# Fitting a nanobody to a sheet face of a DUF6482 protein

How does a binder cover a surface where greasy side chains lie next to acidic ones? Burying hydrocarbon is favorable, but burying a carboxylate is costly unless a partner replaces the water it loses. Our target, a DUF6482 family protein from Pseudomonas aeruginosa, poses this problem across several β-strands and their connecting loops.

Target sequence: MNMQDLAGRVQAGHIDALHLVSLEGGIYVLEAQMGGRAYPVEDDLGQPVSLRSVEHARQVLRGLDRVPVSLVS

Starting nanobody: QVQLQESGGGLVQPGGSLRLSCSASGSSFSDYSLGWYRQALGKQRELVANIFTSGSTLYIDSVKGRFTISRDNAKNMVYLQMNSLKPEDTAVYFCNARKLMSVMTPKPYDYWGQGTQVTVSS

Folding the sequences together gives this model.
């Protein structure tokens, strides 16, 4: 799902959690948990949102403060 | 359980190409995020490329434009096409499959192959 779709689903209460998933080497991706499934979070070009740190994730997720973000692995 | 087996490694000259394959047995790949990692002698393992369940791809900067990851869910295969190989690409390459199974306490199911050696030298 892209960031705009994610924002809409957060507002609708459909997102159970956001997971910041480590791919090692300081590379992280976001996965949204919805309906018992994990969905990669993508930009408007359909490319995975990749992040360099938890701080970077907080900047990207500005405005979505009400959804918990957990680090995985 | 998922068991992974890599193939396609070998010795190649700089500028050459190799195609790595990874097959799975035991379970379908369709719900897994799939990746290629590499480990050079004396170094930490590093991501090379990842292909998500959506088909989206992610590459580290040093391989962008030279390497292509792809998946074939019907055959339970993931591939890495490596072009314009350089000596710094020399490493053992590992296939990885990952799936998160729990919403409340996420524990990834994380499977690794045994690796295939790629050596790039003149």

All structures here are computed, and every judgment of binding comes from a prediction, not a measurement. Residues are numbered sequentially along each chain, without an antibody numbering scheme.

In the starting model, the nanobody's framework meets target Leu23, Glu24 and Ile27. CDR2 lies over target Val29, Pro40, Glu42 and Pro48, while CDR3 reaches target Asp16, His19 and Val72. All mutations are in the binder, and each variant is compared with the parent sequence, the best design up to that point.

## 1. R98Y/P108L

Both positions are in CDR3. Arg98 only grazes target Val21, Ser22 and Leu23, while Pro108 rests on target Val72. The predicted verdict is an improved binder.

Tyr98 packs against target Val21 and Leu23 and hydrogen-bonds to Glu31. Leu108 keeps the target's Val72 and adds Ser73, though binder Ser54 loses its hydrogen bond to target Glu42. Tyrosine plausibly suits this mixed patch, offering a ring to the hydrocarbon and a hydroxyl to the acid, but either mutation could contribute. This variant becomes the parent sequence.

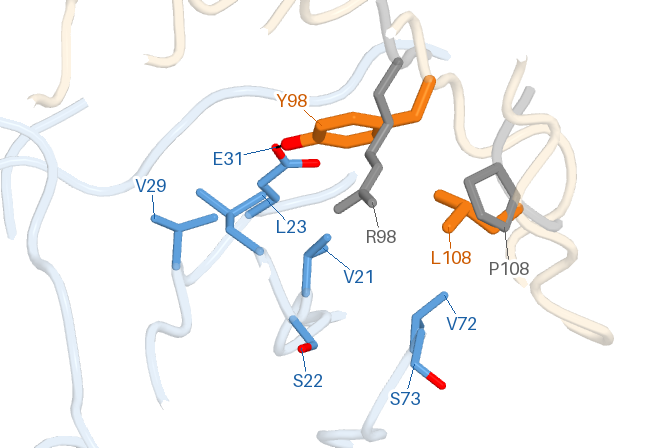
R98Y/P108L near target Val21, Leu23, Glu31, Val72 and Ser73, with old side chains gray, new ones orange and target residues blue. Here and below, any dashes link polar atoms that lie close in one sampled model; the text follows the consensus of the predictions, so the two can differ.

## 2. S56R/L108Y

Ser56 in CDR2 hydrogen-bonds to target Glu42 and touches Pro48. Leu108 in CDR3 contacts target Val72 and Ser73. Modelling places this variant far below the parent sequence.

No reliable binding geometry emerges. Arginine beside glutamate looks attractive, but it may be too long to replace serine, or tyrosine may crowd position 108. We keep the parent.

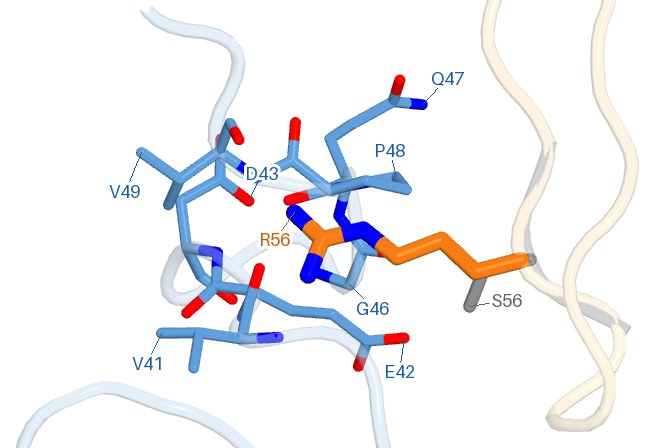
S56R laid onto the parent's pose, near target Glu42, Asp43 and Pro48.

## 3. N50L/S54G

In CDR2, Asn50 lies against target Leu23 and Ser54 against target Pro40. The computed call is that binding is flat.

Leu50 merely brushes target Leu23 and Val29, and Gly54 makes no lasting contact. Binder Tyr37 and Leu47 lose target Leu23, while new contacts form elsewhere, including binder Trp112 with target Glu24. Gains and losses may cancel. The parent stays.

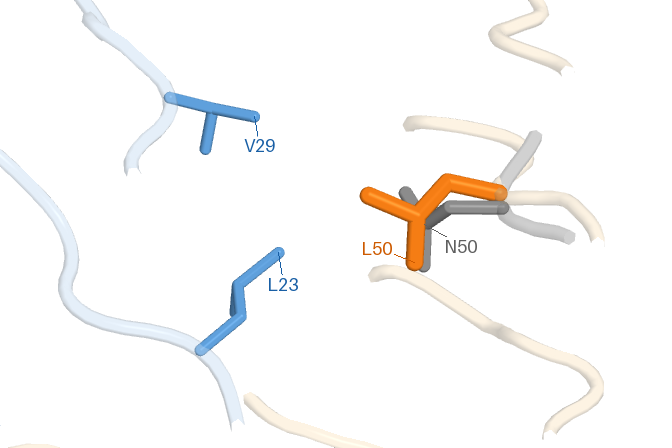
N50L beside target Leu23 and Val29.

## 4. S54T/L100V

Ser54 in CDR2 touches target Pro40, and Leu100 in CDR3 covers target His19 and Val72. In a word, the prediction is better.

Thr54 contacts target Tyr39 as well as Pro40, and Val100 retains both of leucine's partners. Binder Pro106 gains target Ser70 and binder Trp112 gains target Glu24, while binder Tyr37 lets go of target Leu23. Compact, β-branched side chains may seat the loops more snugly, though we cannot divide the credit. Both mutations enter the parent sequence.

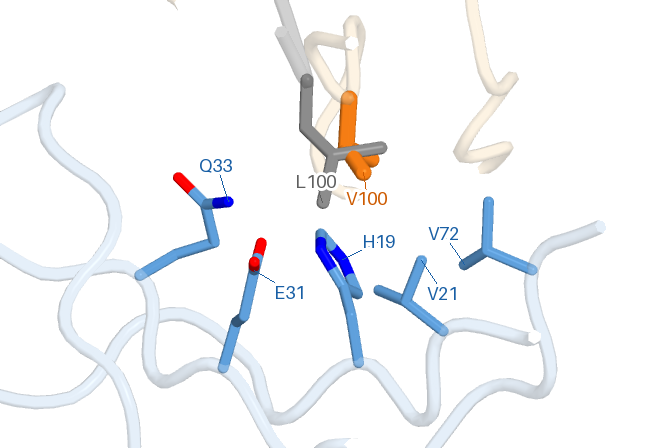
L100V near target His19, Val21 and Val72.

## 5. T53P

Thr53 in CDR2 hydrogen-bonds to the backbone of target Ala38. With proline here, predicted affinity holds.

Pro53 cannot donate that bond and instead leans on target Arg37, while binder Phe52 gains target Glu31. The bond appears replaceable by packing. The parent keeps threonine.

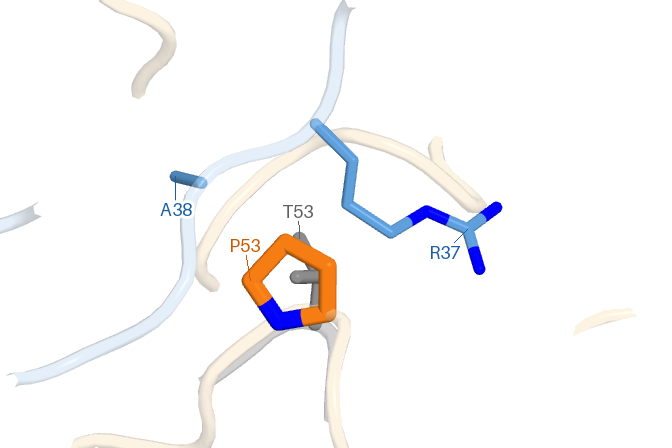
T53P beside target Arg37 and Ala38.

## 6. L58F

Leu58 in CDR2 rests on target Ser50. The modelled verdict is an equivalent binder.

Phe58 keeps that contact and reaches target Ile27. Binder Tyr37 regains target Leu23 and the backbone of binder Val103 bonds to target His19, but binder Trp112 leaves target Glu24. There seems to be room for a ring, with no net reward. Leucine remains.

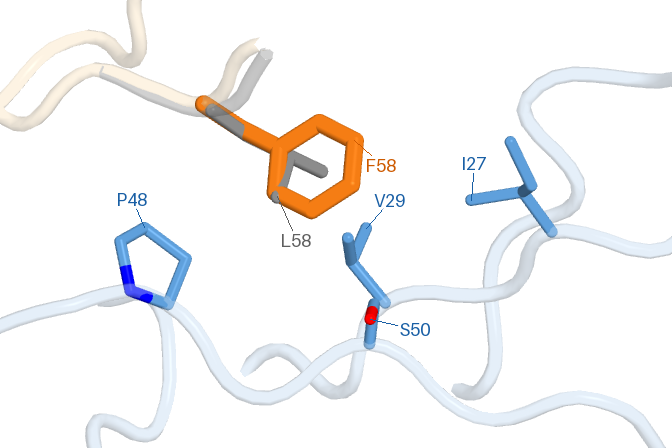
L58F near target Ile27, Pro48 and Ser50.

## 7. S33Y/Y98L

Ser33 in CDR1 scarcely reaches target Glu31. Tyr98 in CDR3 hydrogen-bonds to that glutamate and packs against it and target Val21 and Leu23. The prediction puts this variant far below the parent sequence.

Tyr33 takes over the bond to target Glu31 and touches Pro40, but Leu98 only skims target Val21, Ser22 and Leu23. Binder residues 53, 54 and 100 each lose a contact. Supplying the bond from elsewhere apparently cannot replace the original packing, although Tyr33 may itself be disruptive. Neither mutation is kept.

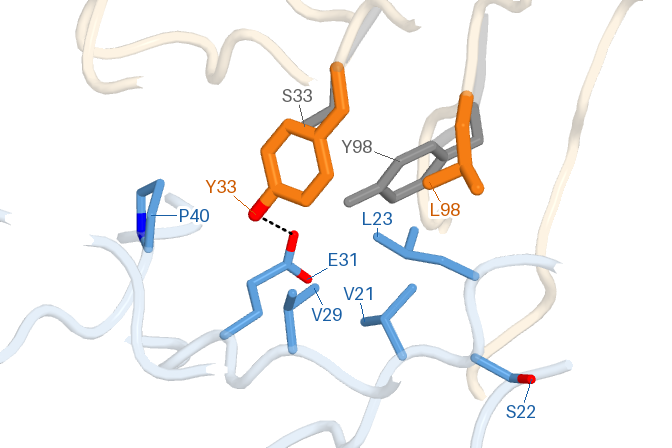
S33Y/Y98L near target Val21, Leu23, Glu31 and Pro40.

## 8. T57F

Thr57 in CDR2 has only a glancing contact with target Pro48. The predicted call: binding is flat.

Phe57 is just as marginal, near target Gln47 and Pro48. Binder Tyr37 recovers target Leu23, and binder Leu58 loses target Ser50. The ring probably finds too little surface to bury. The parent is unchanged.

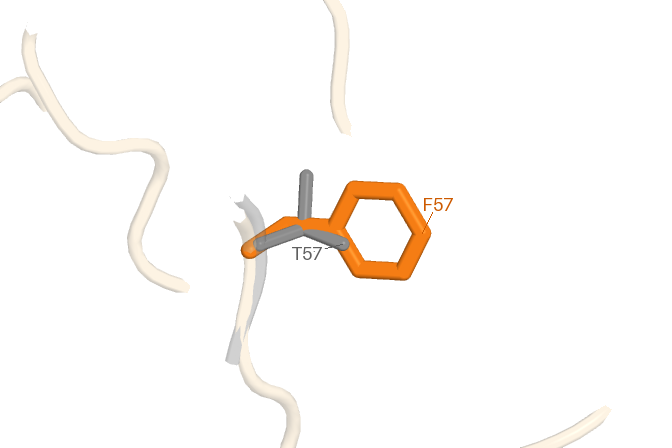
T57F, with no target residue close enough to be drawn.

## 9. V103Q

Val103 in CDR3 lies against target Asp16. One word for the computed result is neutral.

Gln103 makes no persistent contact, and binder Pro106 slips off target Val72. The valine side chain therefore seems to contribute little, but with no gain we retain it.

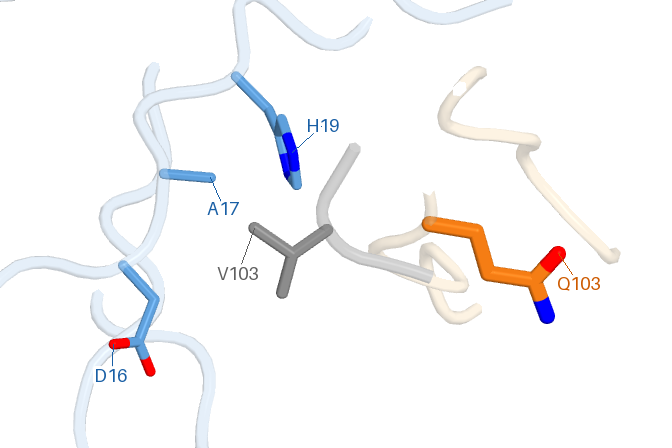
V103Q near target Asp16, Ala17 and His19.

## 10. L58P/Y98H

Leu58 in CDR2 contacts target Ser50, while Tyr98 in CDR3 covers target Val21 and Leu23 and bonds to Glu31. With these mutations, predicted affinity falls sharply.

The model finds no dependable placement. Proline could distort the binder's backbone, and the shorter, more polar histidine may fail to span tyrosine's partners. Either could explain the drop, and both are discarded.

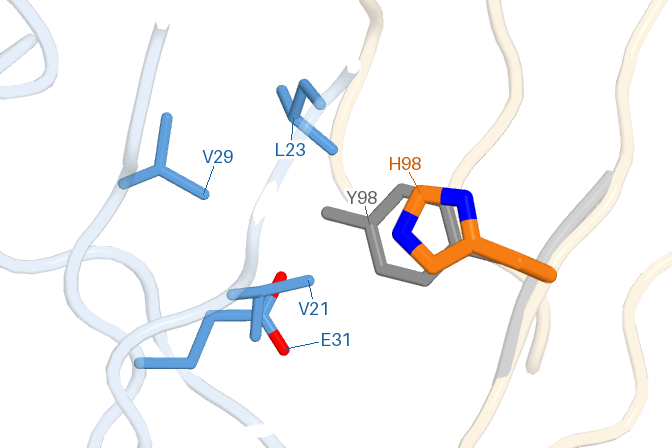
Y98H laid onto the parent's pose, near target Val21, Leu23 and Glu31.

## 11. F52L/P106K

Phe52 in CDR2 covers target Val29, Pro40 and Pro48. Pro106 in CDR3 sits on target His19, Ser70 and Val72. The predicted verdict is an impaired binder.

Leu52 keeps both target prolines but loses Val29, and Lys106 hardly meets target Ser70, Val72 and Ser73. Binder Thr53 and Tyr98 lose their hydrogen bonds, although binder Tyr37 and Thr54 gain others. Thinner packing in both loops is a likely cause. The parent stands.

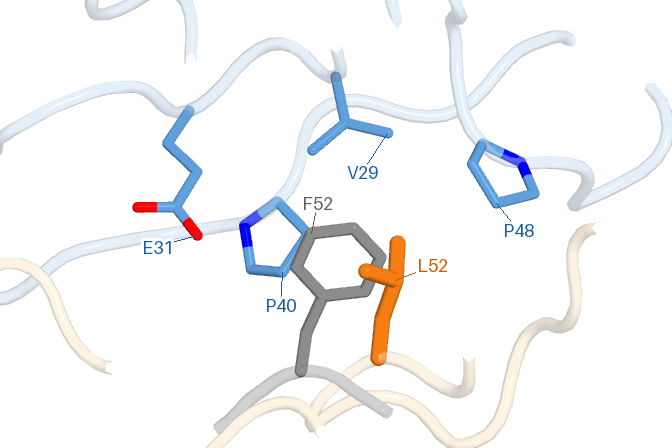
F52L near target Val29, Pro40 and Pro48.

## 12. S102G

Ser102 in CDR3 makes only faint contact with target His19. Modelling places the glycine variant above the parent sequence.

Gly102 is equally peripheral, but the backbone of binder Val103 now hydrogen-bonds to target His19, and binder Met104 packs against target Pro68. Glycine permits backbone angles that other residues disfavor, so it may let the loop settle onto the target. This single mutation is carried into the parent sequence.

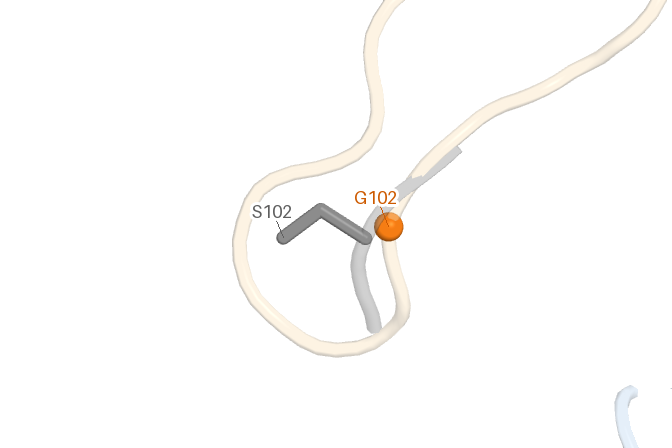
S102G, with no target residue close enough to be drawn.

## 13. F52E/L58F

In CDR2, Phe52 covers target Val29, Pro40 and Pro48, and Leu58 touches target Pro48 and Ser50. The computed call is that binding is far down.

No trustworthy complex forms in the model. Since L58F alone was neutral in the previous parent, suspicion falls on Glu52, which would put a charge on a hydrophobic patch close to target Glu31. We keep the parent.

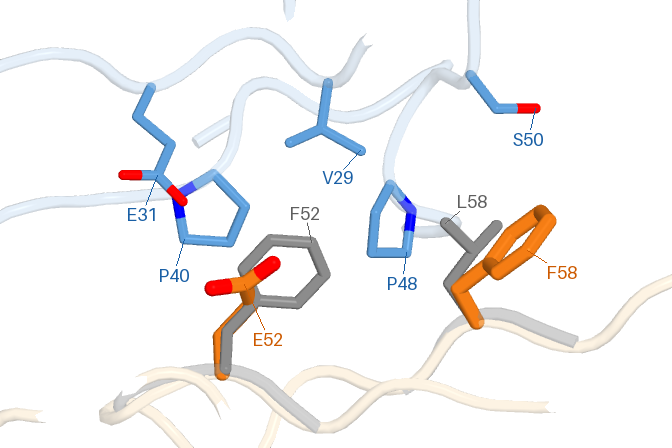
F52E/L58F laid onto the parent's pose, near target Val29, Glu31, Pro40, Pro48 and Ser50.

## 14. S33E/Y98H

Ser33 in CDR1 lies just within reach of target Glu31, the hydrogen-bond partner of Tyr98 in CDR3. Tyr98 also covers target Val21 and Leu23. Summed up, the prediction is much worse.

The binder's placement is again uncertain. Glu33 may repel the target's glutamate, and His98 may fill tyrosine's space poorly. The two effects cannot be separated, and the parent stays.

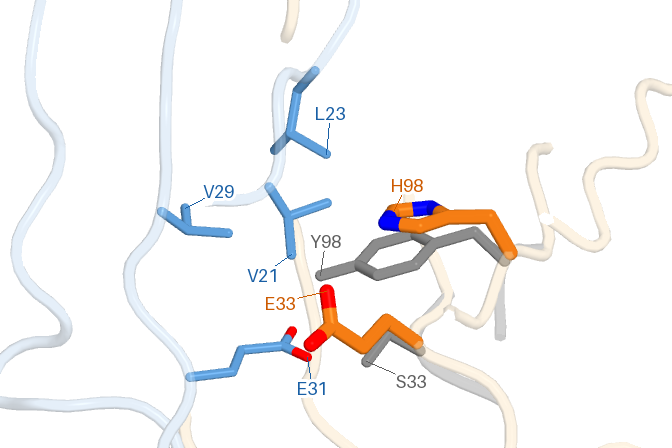
S33E/Y98H laid onto the parent's pose, near target Val21, Leu23 and Glu31.

## 15. L58I/G102F

Leu58 in CDR2 contacts target Pro48 and Ser50, while Gly102 in CDR3 grazes target His19. As a result of this pair, predicted affinity decreases.

Ile58 retains only target Pro48, and Phe102 gains no real contact. Binder Tyr37 and Asn50 pick up target Leu23, but binder Arg45 loses packing against target Glu24. Giving up glycine's freedom may cost something, as may isoleucine's different shape. Neither is adopted.

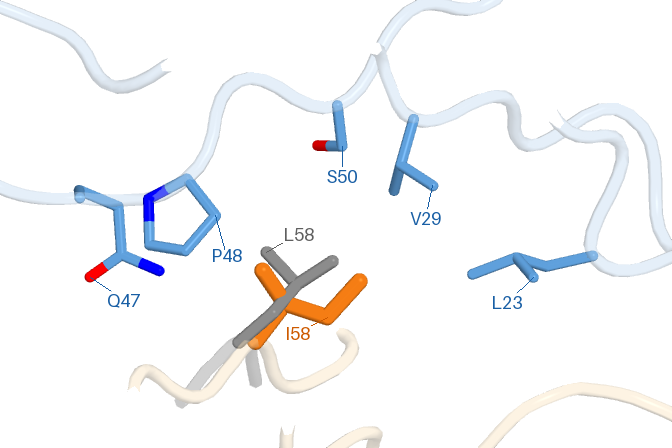
L58I near target Pro48 and Ser50.

## 16. T54W/Y98W

Thr54 in CDR2 rests on target Tyr39 and Pro40. Tyr98 in CDR3 engages target Val21, Leu23 and Glu31. The modelled verdict is a severely impaired binder.

The nanobody docks differently. Trp54 meets target Asp43, Val49 and Val60, while Trp98 meets target Ile27, Leu51 and Arg52 and hydrogen-bonds to Ser50. One or both indoles are probably too bulky for the original arrangement. The parent remains.

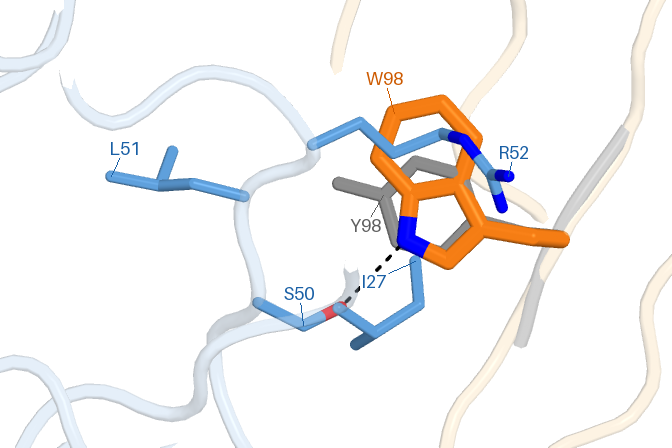
Y98W with the old binder laid onto the new pose, near target Ile27, Ser50, Leu51 and Arg52.

## 17. L58R

Leu58 in CDR2 lies against target Pro48 and Ser50. The prediction sets the arginine variant far below the parent sequence.

No convincing pose is found, and here a single mutation is responsible. Because phenylalanine was tolerated, charge or length seems a likelier problem than bulk alone. Leucine is retained.

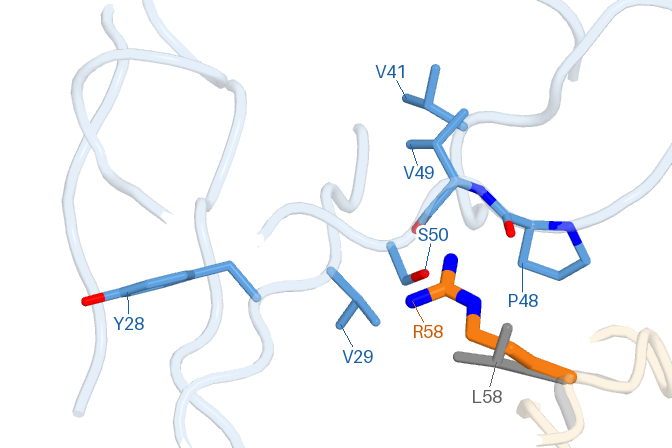
L58R laid onto the parent's pose, near target Val29, Pro48 and Ser50.

## What this target wants

The best design is variant 12, carrying S54T/R98Y/L100V/S102G/P108L. It is predicted to bind far better than the starting nanobody, with a confidently modelled interface.

Final sequence: QVQLQESGGGLVQPGGSLRLSCSASGSSFSDYSLGWYRQALGKQRELVANIFTTGSTLYIDSVKGRFTISRDNAKNMVYLQMNSLKPEDTAVYFCNAYKVMGVMTPKLYDYWGQGTQVTVSS

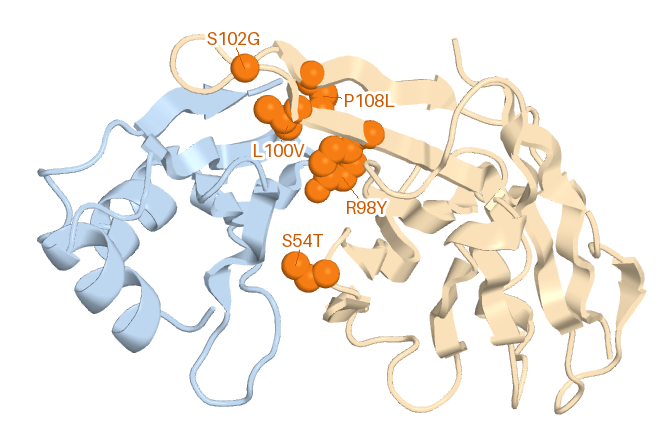
The final complex, with the target pale blue, the binder pale orange and side chains that differ from the start as orange spheres.

The predictions favor two aromatic anchors on the binder: Tyr98, which covers target Val21 and Leu23 while bonding to Glu31, and Phe52, over target Val29, Pro40 and Pro48. Every variant replacing either is predicted to be worse, though each also carries a second mutation.

Around these anchors, the models favor compact side chains. In CDR2, binder Thr54 meets target Tyr39 and Pro40, Ser56 bonds to target Glu42, and position 58 takes leucine or phenylalanine. In CDR3, binder Val100 and Pro106 cover target His19 and Val72, Leu108 reaches target Ser73, and glycine at 102 appears to help the loop fit. Framework Arg45, never varied, forms a salt bridge with target Glu24. Binder positions 53, 57 and 103 each tolerate the substitution tried, without predicted benefit.

The predictions argue most directly against arginine at binder position 58. On paired evidence, they also disfavor new charges at 33, 52, 56 and 106, and large rings at 54 and 102. Despite the target's acidic residues, the favored additions are uncharged groups that fit closely, with a hydroxyl where a carboxylate needs a partner.